The target is a four-helix bundle protein from Gemmatimonas, and the site poses a problem of mixed chemistry. Nonpolar patches lie among arginines, lysine and glutamates, so a binder has to cover greasy surface while leaving charged groups either paired or in water. All structures and binding changes described here are computed predictions, not measurements.

Target sequence: MQDFQNLRVWHEAHAFAVAVDLAAKQSARGRAELINQLRRAADSIPANIAEGSGQLTDPQFVRFLAIALGSATESANHLMLARDTHALPIPVAEELLSRIGRVRRMLINLLKRLNAV

Starting binder sequence: NNDDFDDDDDDVLSDDDFLEILIPQFILAAIILATAIKNGGSPEEIEDALSDLIDALRPVIRQLQ

Computed backbone of the complex, before any changes:
Amino acid sequence: MQDFQNLRVWHEAHAFAVAVDLAAKQSARGRAELINQLRRAADSIPANIAEGSGQLTDPQFVRFLAIALGSATESANHLMLARDTHALPIPVAEELLSRIGRVRRMLINLLKRLNAV
Amino acid sequence: NNDDFDDDDDDVLSDDDFLEILIPQFILAAIILATAIKNGGSPEEIEDALSDLIDALRPVIRQLQ
Repeated sequence: MQDFQNLRVWHEAHAFAVAVDLAAKQSARGRAELINQLRRAADSIPANIAEGSGQLTDPQFVRFLAIALGSATESANHLMLARDTHALPIPVAEELLSRIGRVRRMLINLLKRLNAV
Repeated sequence: NNDDFDDDDDDVLSDDDFLEILIPQFILAAIILATAIKNGGSPEEIEDALSDLIDALRPVIRQLQ
């Protein structure tokens, strides 16, 4: 049963994307492009996990999980930039960085269980 | 070499897993509210942040019932 709603990592990625959307209200004036890039990268994580969970084979699943991991890494990069340029308040950016770190670890652990890393 | 392929509980949701997902959303909303107060936000900005915090708290309370 490959329902992505049973996957913890999907729920963590989804919650992260929702959290980014909430934090976007706190974005500094003139930084909308950075925050939009962050939102797109964040949204891509749960989307790729869900699409991968619908695949018929583990190698196909791994392929989408790798894309999700790439998007999680991109999200972390945008958050570090948002923190360091004050595009987001430091406490907000740091909380989101903690969460994306957890998502990344979960993706890596799942990839290890599928013998992909 | 402990081949415990049954760390499946890390991949499968439990009631505790829902709390682990929901509580951070509440914490972020609380951080946003605290930041708005500290930075001298308008009453409307503070009210909006408070509304978001309450919205984030509601599912936590439902999970505990």

The 65-residue binder begins with an acidic loop that meets target Arg8 and Arg113. Its first helix lies across the target's helices, and its second reaches target Leu22 and Lys25.

## Trial 1: Ile21His and Thr35Ile

In silico, Ile21His with Thr35Ile should sharply lower affinity. In the starting binder's first helix, Ile21 rests against target His11 and Glu12, and Thr35 against target Pro89. The variant cannot be placed reliably, so its contacts are unknown. A polar ring may replace isoleucine poorly, but either mutation could be responsible.

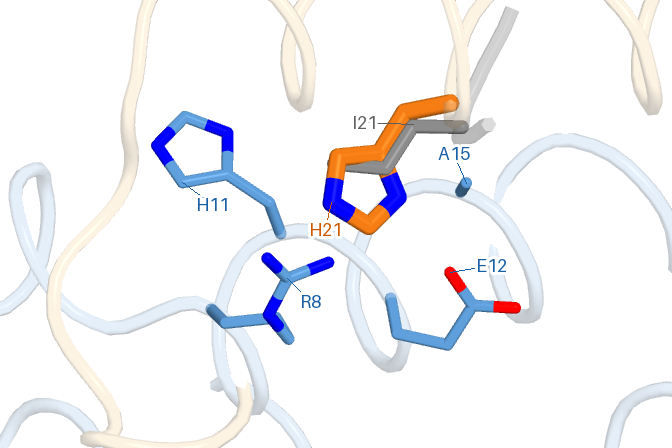
Ile21His near target Arg8, His11, Glu12 and Ala15, with the old side chain gray, the new one orange and target residues blue. In every panel, a dashed line is a polar contact in that particular model; a bond that most other predictions lack is treated as absent in the text.

## Trial 2: Ile27Trp and Asp52Glu

The predicted binding call for Ile27Trp with Asp52Glu is a loss. Binder Ile27 only grazes target Glu95, while Asp52, on the second helix, touches target Leu22 and forms a salt bridge with Lys25. Both replacements are larger and may fit badly, though no dependable model of the complex emerges to show it.

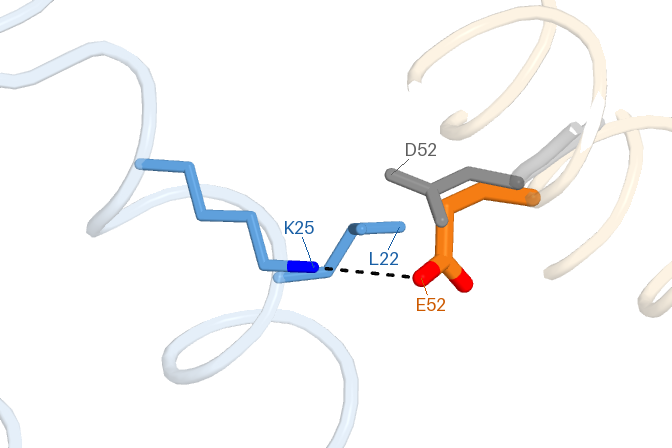
Asp52Glu beside target Leu22 and Lys25.

## Trial 3: Asp7Leu

Against the starting design, Asp7Leu is predicted to make a better binder. In the binder's loop, Asp7 hardly reaches target Arg113, whereas Leu7 settles against target Gln2. Binder Phe5 also gains contact with target Met1, Gln2 and Ser53. Trading a little-used charge for a nonpolar side chain seems to help seat the loop, and the mutation is carried forward.

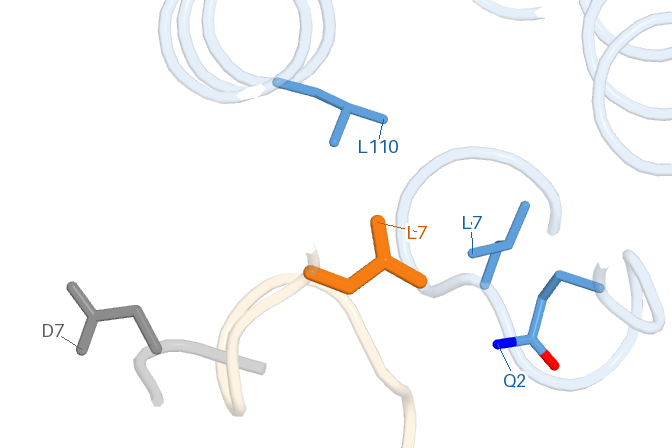
Asp7Leu, with the old binder laid onto the new pose, near target Gln2, Leu7 and Leu110.

## Trial 4: Asp10Gly

Essentially no change in binding is computed for Asp10Gly. This loop position hydrogen-bonds to target Arg8 through its backbone, and glycine keeps that bond, which probably explains why the side chain is dispensable. The best design so far retains Asp10.

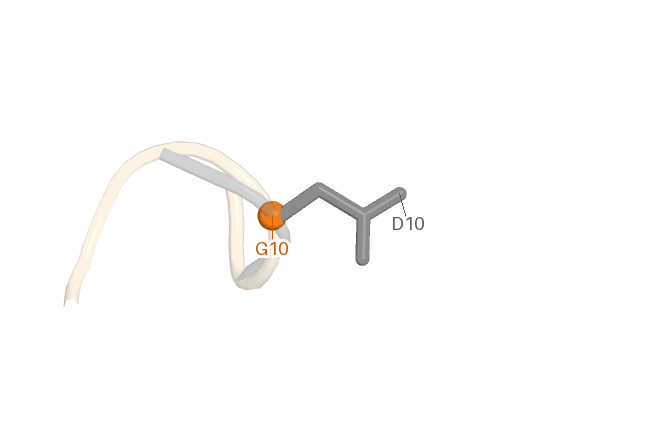
Asp10Gly, with no target residue close enough to be drawn.

## Trial 5: Leu28Asp

In silico, Leu28Asp should greatly weaken binding. Leu28, in the binder's first helix, lies against target Ala19 and Glu95, and the variant has no trustworthy placement. The likely cost is twofold: aspartate removes nonpolar packing and brings a negative charge close to a glutamate.

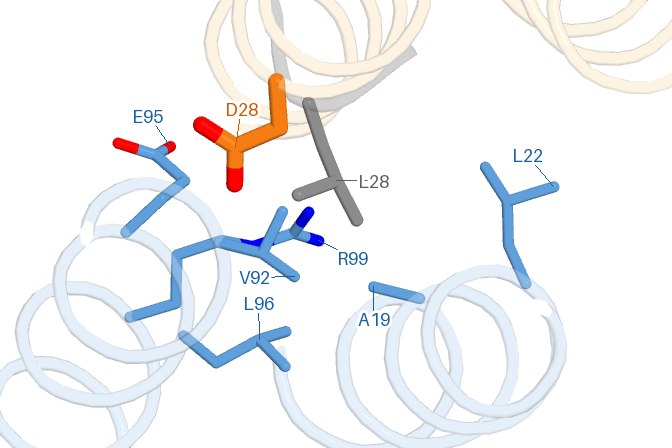
Leu28Asp, laid onto the earlier design's pose, among target Ala19, Leu22, Val92, Glu95, Leu96 and Arg99.

## Trial 6: Phe5Trp and Asp17Trp

The computed call for Phe5Trp with Asp17Trp is a loss of binding. Binder Phe5 nestles among target Met1, Gln2, Ser53, Asp58 and Phe61; tryptophan gives up Met1 and Asp58. In the first helix, Trp17 still touches target Arg8 but cannot form the aspartate's salt bridge. Binder Leu13 also leaves Arg8, while binder Leu7 picks up target Leu7. Poorer ring fit, the missing charge pair or both could explain the result.

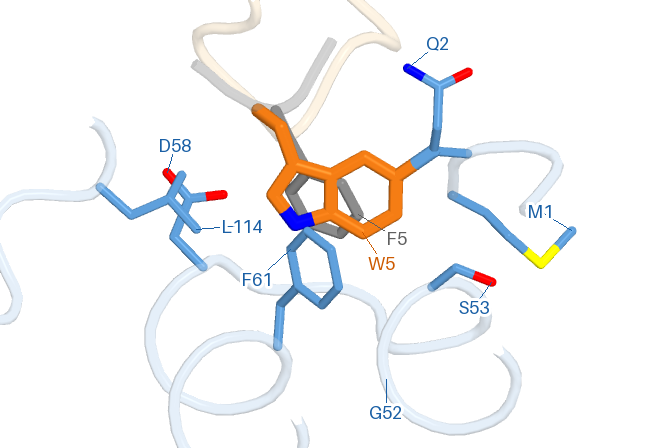
Phe5Trp among target Met1, Gln2, Gly52, Ser53, Asp58, Phe61 and Leu114.

## Trial 7: Asn2Pro and Ile32Val

Against the best design so far, Asn2Pro with Ile32Val is predicted to give a poorer binder. Binder Asn2 brushes target Met1 and Gln2, and proline makes no lasting contact. In the first helix, Val32 keeps isoleucine's contacts with target Leu22 and Gln26, and binder Leu28 now reaches Leu22 too. These small differences do not clearly explain the loss.

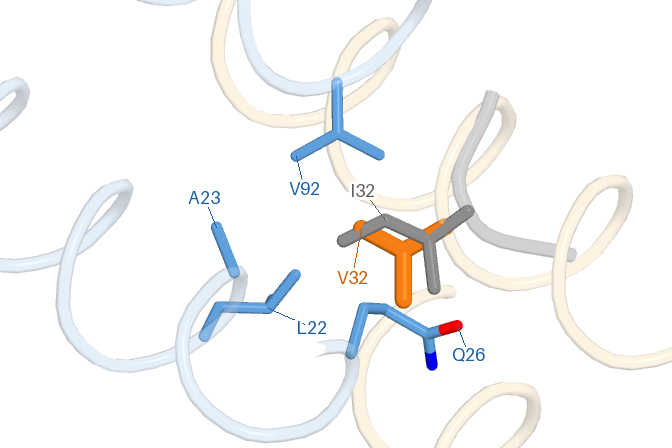
Ile32Val near target Leu22, Ala23, Gln26 and Val92.

## Trial 8: Asp4Asn

For Asp4Asn, predicted binding stays about the same. The loop's Asp4 scarcely meets target Met1, while asparagine rests against it and hydrogen-bonds to its backbone. The added contact brings no evident benefit, and the mutation is not kept.

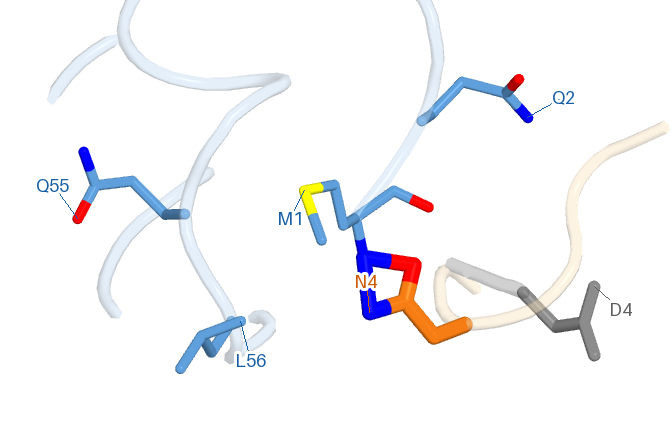
Asp4Asn near target Met1, Gln2, Gln55 and Leu56.

## Trial 9: Ile32Val

In silico, Ile32Val alone should lower affinity. Here valine keeps target Gln26 but loses Leu22, which binder Leu28 again picks up. This mutation could suffice to explain trial 7. Since valine still touches Leu22 there, the better inference is that isoleucine's extra carbon fills the space more snugly.

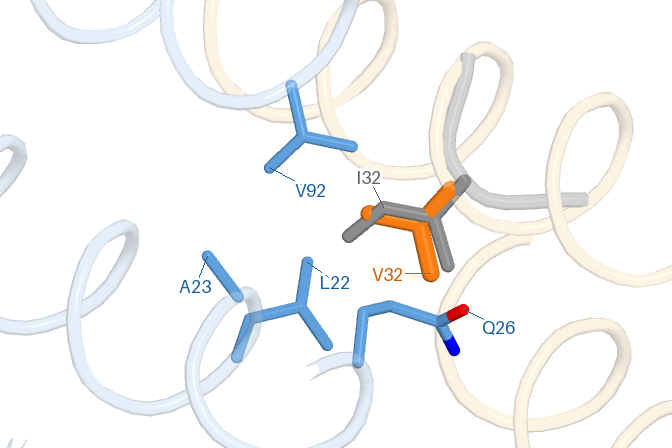
Ile32Val as a single mutation, with target Leu22, Ala23, Gln26 and Val92.

## Trial 10: Leu13Val and Leu28Gln

The predicted call for Leu13Val with Leu28Gln is a large loss of binding. Leu13, in the binder's loop, contacts target Arg8 and His11 and shares a backbone hydrogen bond with Asn6; binder Leu28 covers target Ala19 and Glu95. The variant's position is too uncertain to read. A polar residue at 28 is again suspect, although Val13 may contribute.

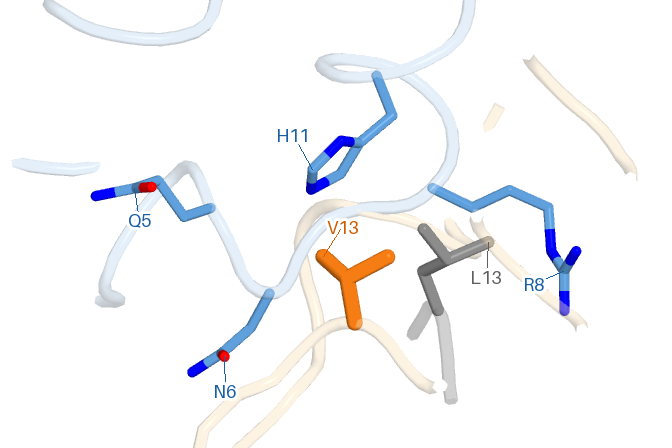
Leu13Val, laid onto the earlier design's pose, near target Gln5, Asn6, Arg8 and His11.

## Trial 11: Glu20Asp

Against the best design so far, Glu20Asp is predicted to leave binding roughly unchanged. Shortening this first-helix side chain breaks its salt bridge with target Arg8 and leaves a glancing contact with Glu12. The bridge appears expendable, perhaps because binder Asp17 also pairs with Arg8. Glu20 stays.

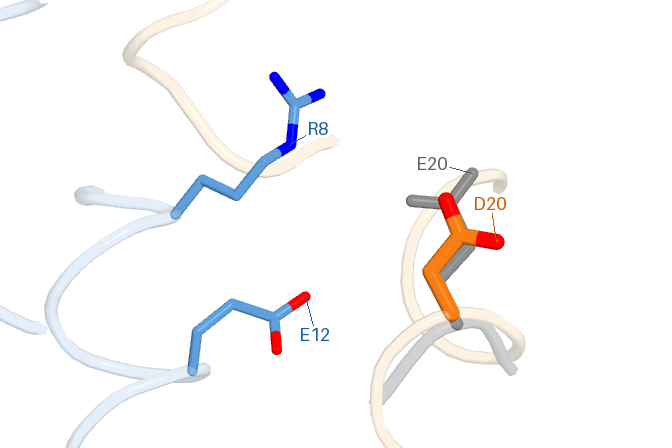
Glu20Asp beside target Arg8 and Glu12.

## Trial 12: Leu13Ala

The computed change in binding for Leu13Ala is negligible. Alanine loses target His11 but keeps the contact with Arg8 and the backbone hydrogen bond with Asn6. The main chain therefore seems to matter more here than leucine's bulk. The mutation is not adopted.

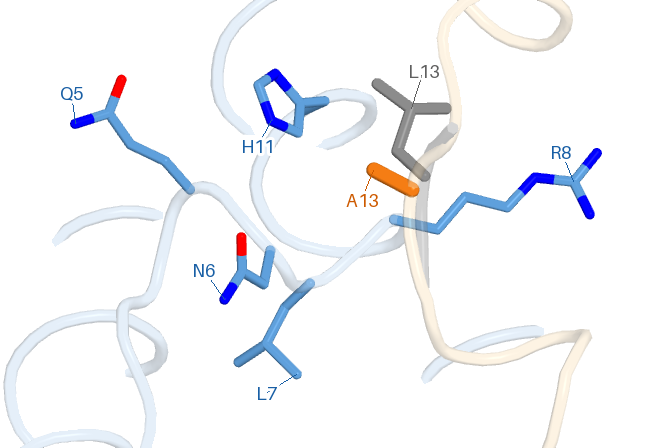
Leu13Ala near target Gln5, Asn6, Leu7, Arg8 and His11.

## Trial 13: Ala29Tyr and Ile31Met

In silico, Ala29Tyr with Ile31Met should lower affinity steeply. In the first helix, Ala29 just reaches target Leu22, and Ile31 sits on target Pro91, Val92 and Glu95. No convincing arrangement is found for the variant. Tyrosine may crowd the interface, or flexible methionine may pack less well; the trial cannot separate them.

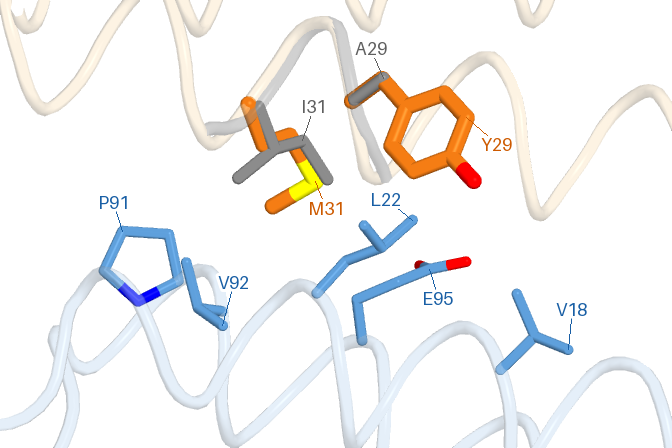
Ile31Met and Ala29Tyr with target Val18, Leu22, Pro91, Val92 and Glu95.

## Trial 14: Asp8Leu and Asp17Leu

The modelled binding call for Asp8Leu with Asp17Leu is a loss. Binder Asp8 and Asp17 form salt bridges with target Arg113 and Arg8, respectively. With leucines the binder shifts: Leu8 skims target Asn6, Leu17 meets His11, and binder Phe5 leaves target Met1, Gln2 and Ser53. Binder Asp6 and Asp16 take over the arginines, apparently without making up for the disturbance.

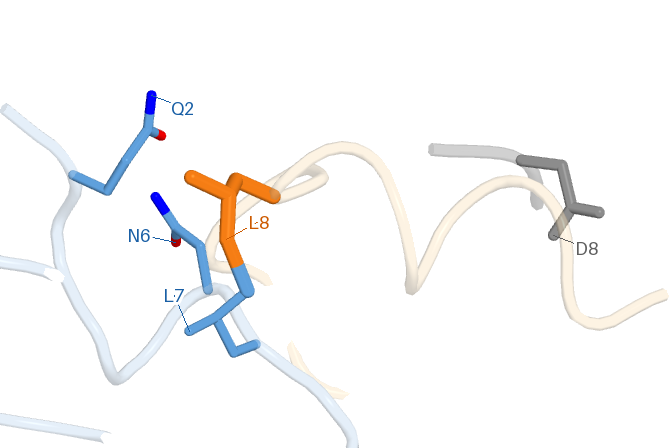
Asp8Leu, with the old binder laid onto the new pose, near target Gln2, Asn6 and Leu7.

## Trial 15: Asn2Pro

Against the best design so far, Asn2Pro alone is expected to bind about equally well. Losing asparagine's faint contacts with target Met1 and Gln2 seems to cost little, which supports Ile32Val as the cause in trial 7. Asn2 is retained.

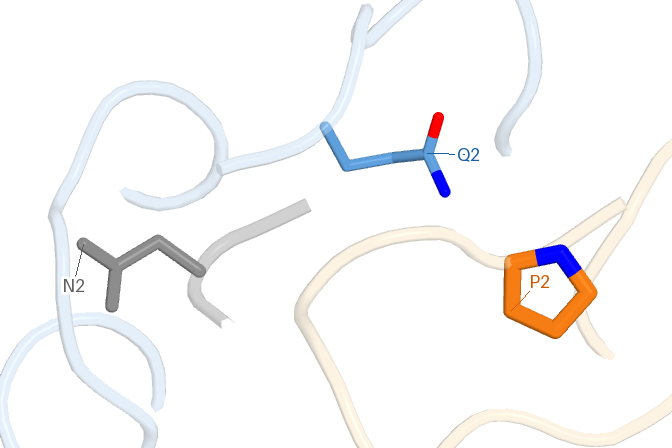
Asn2Pro, with the old binder laid onto the new pose, near target Gln2.

## Trial 16: Pro24Ala and Ile27Lys

For Pro24Ala with Ile27Lys, the predicted change in binding is a large increase. Where binder Ile27 barely reaches target Glu95, Lys27 lies against it and forms a salt bridge. Ala24 keeps proline's contact with target Arg99 and restores a backbone NH, which may steady the first helix. Either or both could drive the gain, which comes even though binder Asp10 and Glu20 lose their bonds to target Arg8. Both mutations are carried forward.

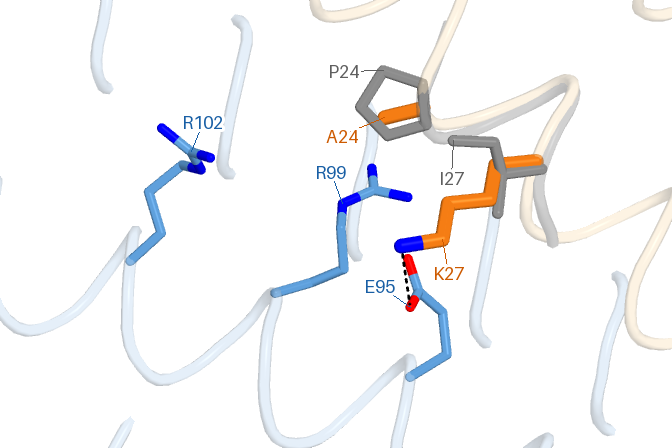
Pro24Ala and Ile27Lys with target Glu95, Arg99 and Arg102.

## Trial 17: Leu13Tyr and Asp52Leu

In silico, Leu13Tyr with Asp52Leu should greatly reduce affinity relative to the best design so far. Tyr13 keeps leucine's contacts and adds packing against target Asn6, and binder Leu7 gains target Leu7. Leu52 still touches target Leu22 but loses the salt bridge with Lys25. That lost pairing is a plausible cause, though tyrosine's bulk cannot be excluded.

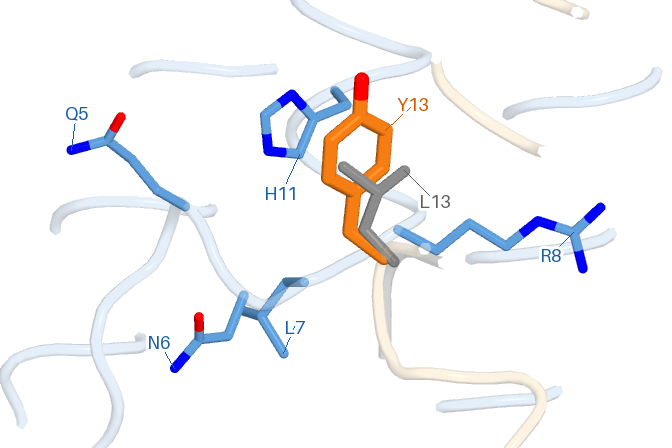
Leu13Tyr near target Gln5, Asn6, Leu7, Arg8 and His11.

## The resulting design

The best design overall comes from trial 16 and carries Asp7Leu, Pro24Ala and Ile27Lys. It is predicted to bind far better than the start, with a confidently modelled interface.

Final binder sequence: NNDDFDLDDDDVLSDDDFLEILIAQFKLAAIILATAIKNGGSPEEIEDALSDLIDALRPVIRQLQ

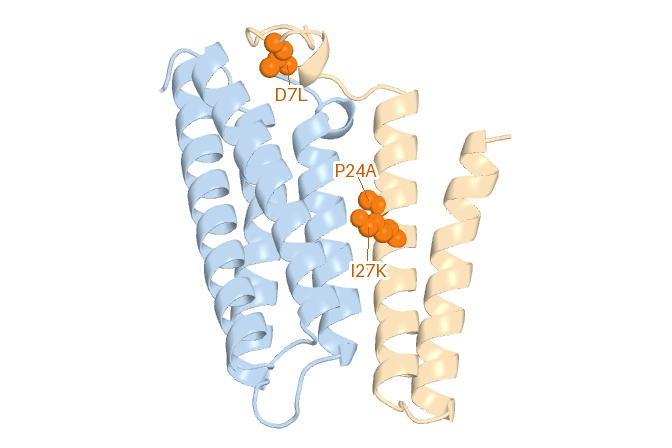
The final complex, with the target pale blue, the binder pale orange and the side chains from Asp7Leu, Pro24Ala and Ile27Lys as orange spheres.

The predictions favor a nonpolar face on the binder's first helix. The clearest cases are Leu28 against target Ala19 and Ile32 against target Leu22 and Gln26; support for Ile21 and Ile31 comes only from paired mutations. They also favor Ala24 together with Lys27, which pairs with target Glu95. Binder Gln25 hydrogen-bonds to target Ala15 and Arg99 but is untested.

In the loop, the predictions favor nonpolar Leu7 and aromatic Phe5 near the target's N-terminus. Binder aspartates 8, 17 and 52 appear worth keeping opposite target Arg113, Arg8 and Lys25, though none is tested alone. Binder positions 2, 4, 10, 13 and 20 tolerate the single mutations tried. The changes to avoid are a charged or probably any polar residue at 28, a shorter side chain at 32 and, less certainly, added bulk at 5, 27 or 29 or nonpolar replacements for those paired aspartates.